Side-chain swaps in a minibinder against a short chain dehydrogenase

The target was a short chain dehydrogenase from Pseudomonadota: MLDISQTDGLTTLQQHVQDRPLHFVFNAIGMLHDAASGIAPEKKLTDLDAEAMTRLFHINAITPALLLKSLEGNFKGRHQALFASLSARVGSIGDNRLGGWYAYRASKAAHNMLMKTAAVELRRLNPEMVVVCLHPGTTNTALSLPFQERVPEGKLFTPAFVAERLLAVLDELPQRESGLFVDWAGEPVPW

The starting design was a 64-residue minibinder: MKKKSNKLSFLLNISKKDKKKKEVEGLFFGGNKVKGEIKGTLDDFEEIYEKILKEIKEIFEEML

All structures and binding effects here were computed, and would need confirming by experiment.

The first variant made the binder swaps K17->Y, in helix 1, and F29->Y, in strand 1. The predicted effect was much weaker binding. K17 had formed a salt bridge with target E128, while F29 had nestled among target I4, L13, V25, I29 and L67. A hydroxyl may be unwelcome in such a greasy pocket, but the variant could not be placed reliably and neither swap was tested alone. The starting sequence remained the working design.

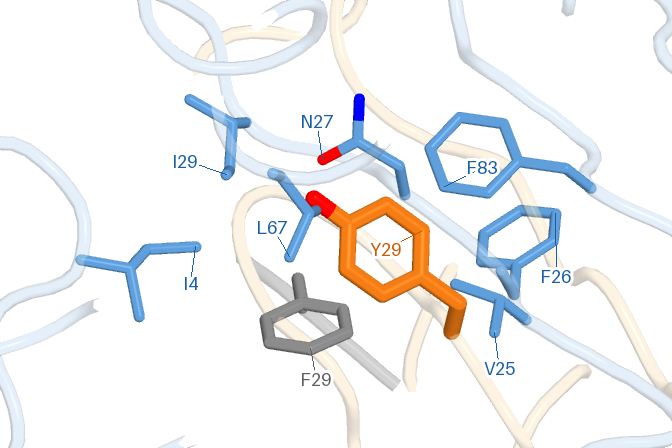
F29->Y laid onto the earlier pose, with the old side chain gray, the new one orange and target residues, including I4, V25, I29 and L67, blue. Each close-up shows one of several predicted models, with close polar atoms joined by dashes; the text goes by what most predictions agree on, which may be fewer bonds.

For K7->D with L27->T, the prediction was a large loss of affinity. Binder K7, in the opening loop, had made a backbone hydrogen bond to target D171, and L27, in strand 1, had leaned on target L22. No dependable pose emerged. Aspartate might repel D171, and threonine offers less hydrophobic surface than leucine.

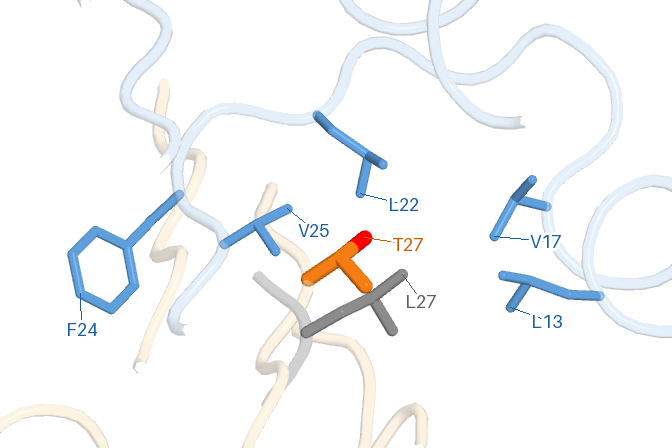
L27->T laid onto the earlier pose, near target L13, V17 and L22.

Following F29->S and, in helix 2, I52->V, the binder was expected to bind far more weakly. Valine kept the contacts with target F24 and L167. Serine preserved the backbone pairing with target F26 and A28 and hydrogen-bonded to target N27, but of the hydrophobic pocket it reached only I29. The emptied pocket seemed the likelier cost, and a new hydrogen bond apparently could not repay it.

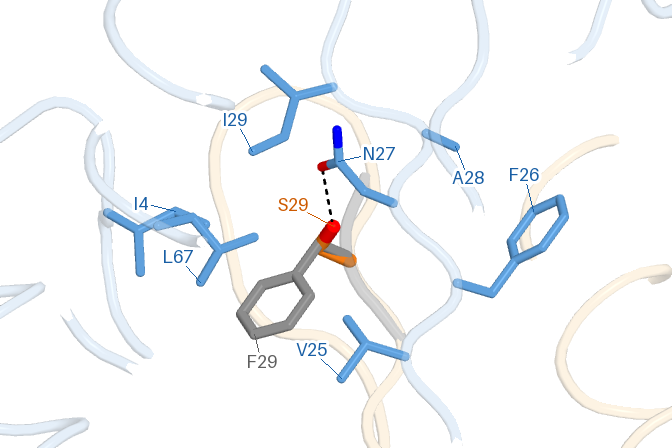
F29->S among target I4, V25, N27, I29 and L67.

The computed effect of F28->Y, in strand 1, with I52->Y was much weaker binding. Binder F28 had rested on target F24 and F26, whereas Y28 only grazed F26. Y52 kept isoleucine's partners and added a hydrogen bond to the target F24 backbone, but binder I59, F60 and M63 all lost some packing. The larger ring may have nudged helix 2 out of place.

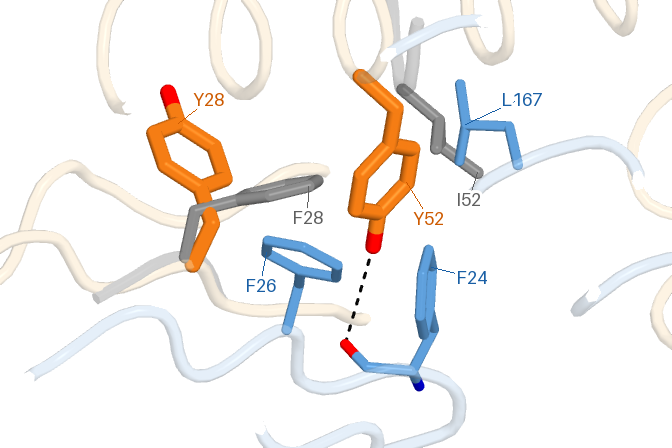
I52->Y and F28->Y beside target F24, F26 and L167.

Pairing L27->E with I56->F gave a large predicted loss of affinity. Binder I56, in helix 2, had fitted against target F26 and A163, where a ring might be too bulky. Glutamate also put a charge where leucine had met target L22. Both explanations stayed tentative, because the variant's placement was uncertain.

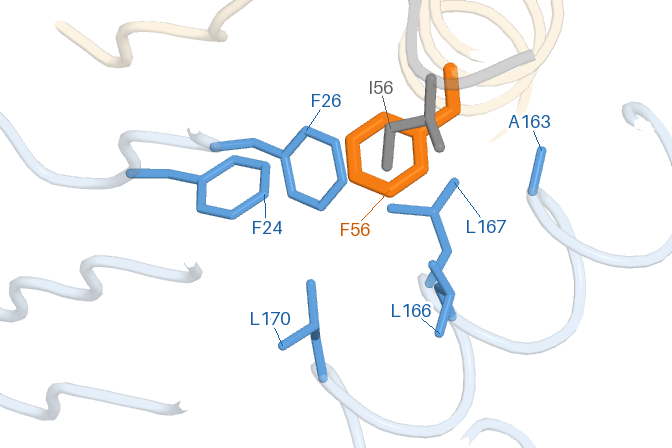
I56->F near target F26, A163, L166 and L167.

Following K7->E and L64->M, the binder was predicted to bind about as strongly as before. E7 lost the hydrogen bond to target D171 and found no lasting partner. At the binder's C-terminus, methionine traded target N140 and T141 for P159. The surrendered contacts seemed to matter little, and the swaps were not kept.

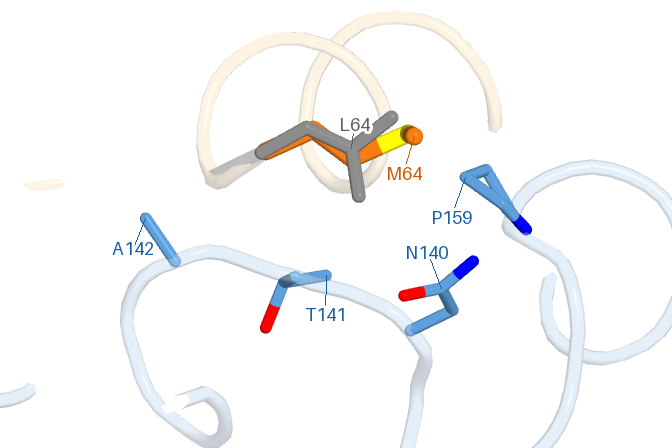
L64->M near target N140, T141 and P159.

The helix 1 swaps F10->Y and N13->Q were expected to leave binding about the same. Binder F10 had touched target L82, while the more polar tyrosine lay against target Q175. Glutamine, an amide like asparagine, stayed on target Q80. Binder S9 and I14 shed some contacts, suggesting that this helix could shift at little cost. The working design was unchanged.

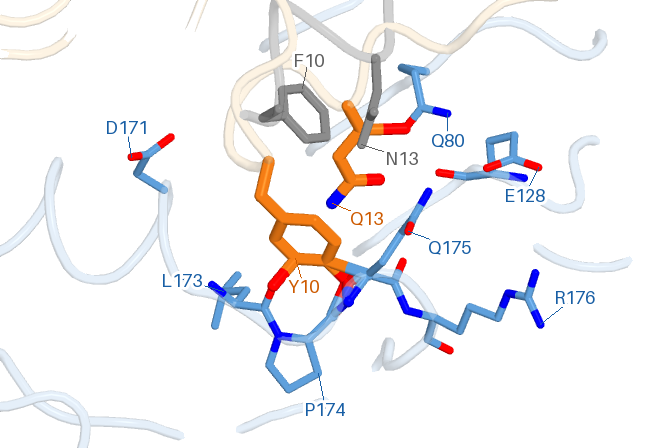
F10->Y and N13->Q near target Q80, D171 and Q175.

For K4->E with E25->R, the prediction was essentially no change in affinity. Binder position 4, in the opening loop, had no stable partner either way. In strand 1, arginine replaced the salt bridge to target R20 with neighboring positive charges, yet the backbone bonds to target H23 and F24 survived. Strand pairing thus appeared more important here than charge. Neither swap was adopted.

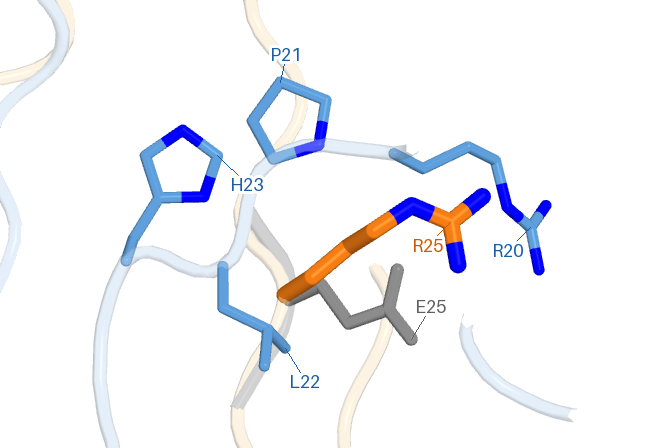
E25->R beside target R20, L22 and H23.

After N6->L in the opening loop and I14->V in helix 1, modelled binding was about as strong as before. Binder position 6 still only brushed target D171, and the shorter valine still reached target H23 and Q80. Elsewhere, binder F10 gained target L170 while K17 lost its salt bridge. This pair was also set aside.

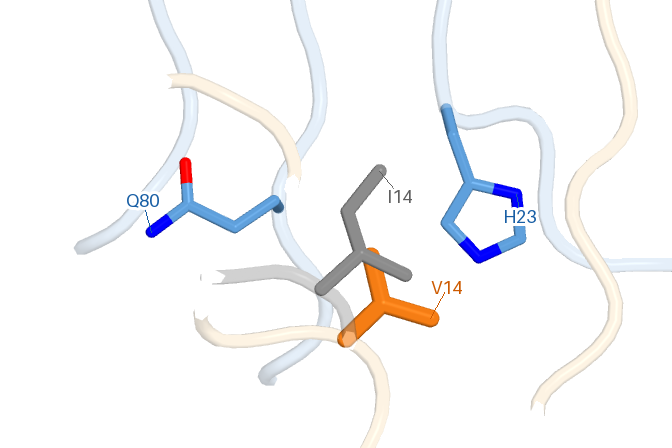
I14->V against target H23 and Q80.

The predicted effect of K7->E with L64->E was neither stronger nor weaker binding. Binder E7 again had no consistent partner, and E64 gave up target N140 and T141 to skim A142. Tolerating a charge in place of leucine suggested that the binder's tail was largely exposed to water. The working design stood.

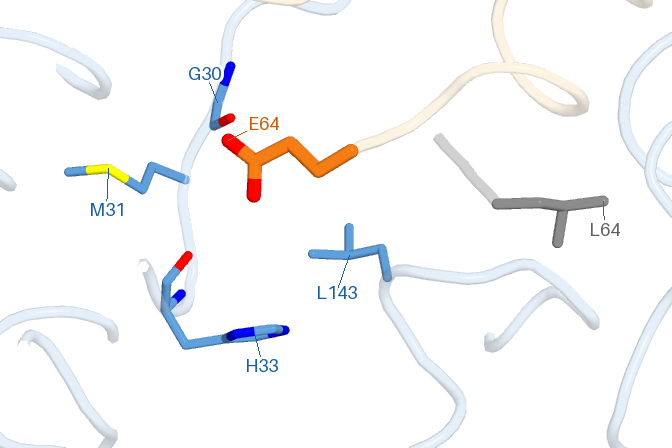
L64->E, with the old binder laid onto the new pose, near target G30, M31, H33 and L143.

Combining G30->V, in strand 1, with F60->I, in helix 2, brought a large predicted loss of affinity. Binder F60 had filled a pocket that included target F26, L86, P136, V162 and L166, and G30 had lain lightly against target A28 and I29. Isoleucine may have underfilled the pocket, or valine crowded the strand, but there was no trustworthy pose to distinguish these.

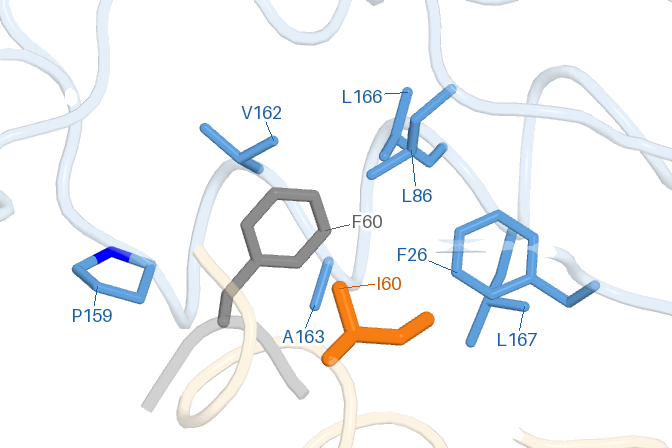
F60->I among target F26, L86, V162 and L166.

Following L8->I, in helix 1, and F29->Y, the binder was expected to hold the target much more weakly. I8 lost the backbone hydrogen bond to target D171. Y29 kept its strand pairing but no longer met target V25 or L67, and nearby binder N32 let go of target I4 and S5. This again suggested a pocket ill suited to a hydroxyl, although tyrosine had again arrived with another swap.

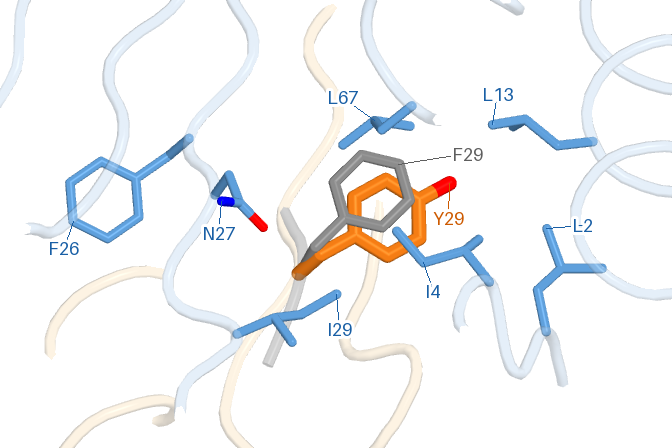
F29->Y among target I4, L13, I29 and L67.

For the adjacent strand 1 swaps E25->T and G26->V, the expected effect was stronger binding. Threonine exchanged the salt bridge with target R20 for a hydrogen bond, and valine settled against target F24, which glycine had scarcely reached. Farther along, binder G31 gained a backbone bond with target G30, and binder N32 a hydrogen bond to target D3. Both new residues are beta-branched and favor strands, so they may have steadied the paired edge while covering more hydrophobic surface. Their contributions could not be separated, and both entered the working design.

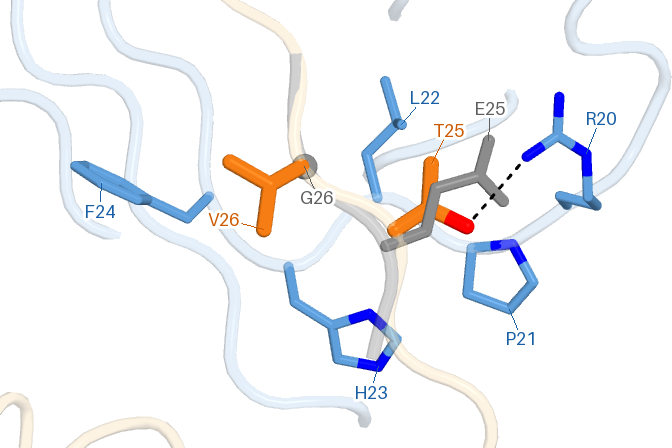
E25->T and G26->V along target R20, L22, H23 and F24.

For T25->Q with E37->H, the predicted affinity was about that of the new working design. Glutamine hydrogen-bonded to the backbone of target R20 and P21. In strand 2, histidine gave up glutamate's links to target H16 and R20 and rested on target V17. Gains and losses may have balanced around this polar patch, and the swaps were not carried forward.

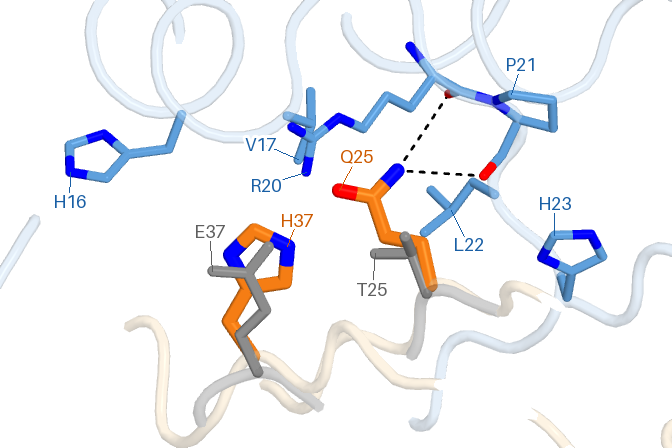
T25->Q and E37->H near target H16, V17, R20 and P21.

Following F29->V and F60->L, the binder was predicted to bind more weakly. Valine no longer reached target L13 or V25. Leucine touched target P159, V162 and A163 but lost F26, L86, P136 and L166. Both replacements were hydrophobic, so size and shape probably mattered too in at least one pocket. Both phenylalanines stayed.

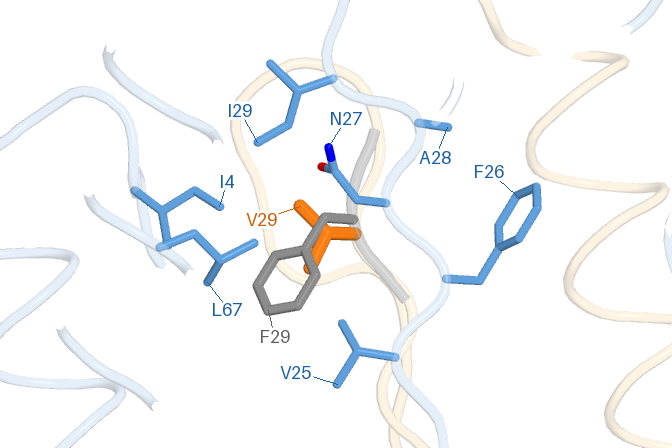
F29->V among target I4, V25, I29 and L67.

The predicted effect of K7->F with L64->Q was tighter binding. In the working design K7 had only brushed target D171, whereas phenylalanine lay across target F24, L167, L170 and D171. Binder F10 also gained contacts with target H23 and D171. At the tail, Q64 kept target P159 but lost T141. Since other tail swaps had seemed neutral, the newly covered hydrophobic patch was the more plausible cause, though no variant isolated it. Both swaps joined the working design.

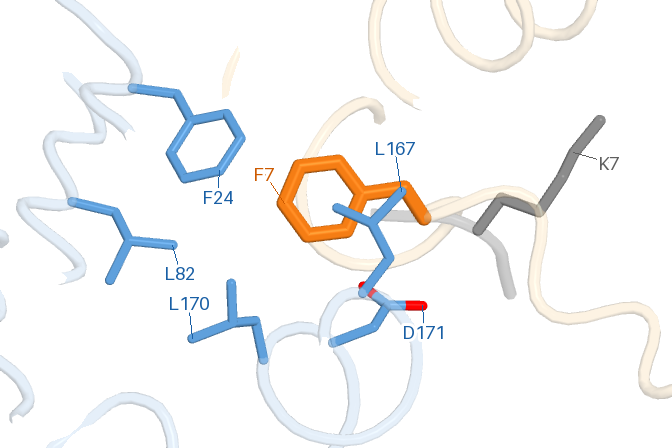
K7->F beside target F24, L167, L170 and D171.

For F7->Y with S9->K, in helix 1, the predicted outcome was a loss of affinity. Tyrosine left the hydrophobic patch, lysine lost serine's backbone hydrogen bond to target D171, and both merely grazed that aspartate. Binder L8 lost its bond to D171 too. The hydroxyl may have been costly to bury, or lysine may have disturbed the start of the helix. Neither swap was retained.

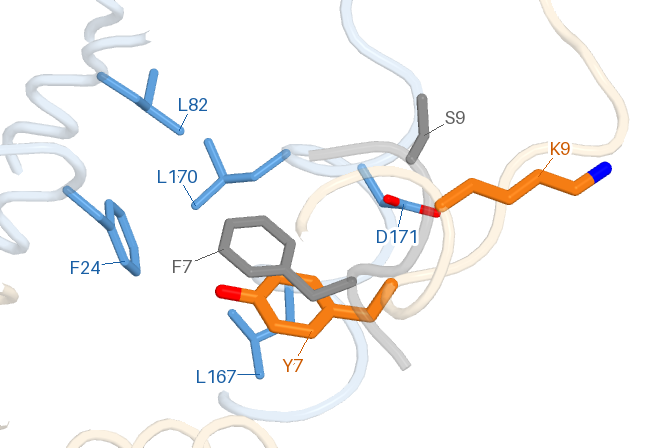
F7->Y and S9->K near target F24, L167, L170 and D171.

The best design overall carried K7->F, E25->T, G26->V and L64->Q, and was predicted to bind far better than the start, with a confidently modelled interface: MKKKSNFLSFLLNISKKDKKKKEVTVLFFGGNKVKGEIKGTLDDFEEIYEKILKEIKEIFEEMQ

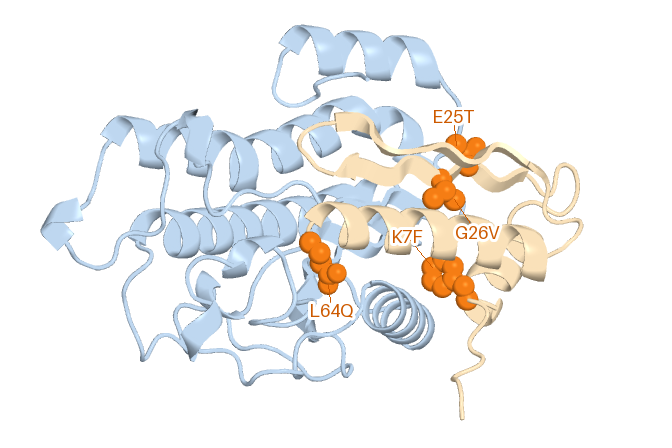
The final complex, with the target pale blue, the binder pale orange and the side chains that differ from the start as orange spheres.

Taken together, the predictions favored a binder whose strand 1 paired with the target backbone from H23 to A28, supported by well-fitted hydrophobic side chains. They favored phenylalanine at binder position 29 for the pocket around target V25 and L67, at 60 for the pocket around target L86 and L166, and at 7 for the patch of target F24, L167 and L170. Binder T25 and V26 suited the strand as a pair, with L27, F28, I52 and I56 best left in place and the start of helix 1 hydrogen-bonded to target D171.

Binder positions 4, 6 and 64 appeared permissive, and 25 accepted varied polar side chains. With the caution that every swap came in a pair, the predictions argued against shrinking the anchoring rings, adding hydroxyls to them, making position 27 polar, or putting aromatic bulk at 52 and 56.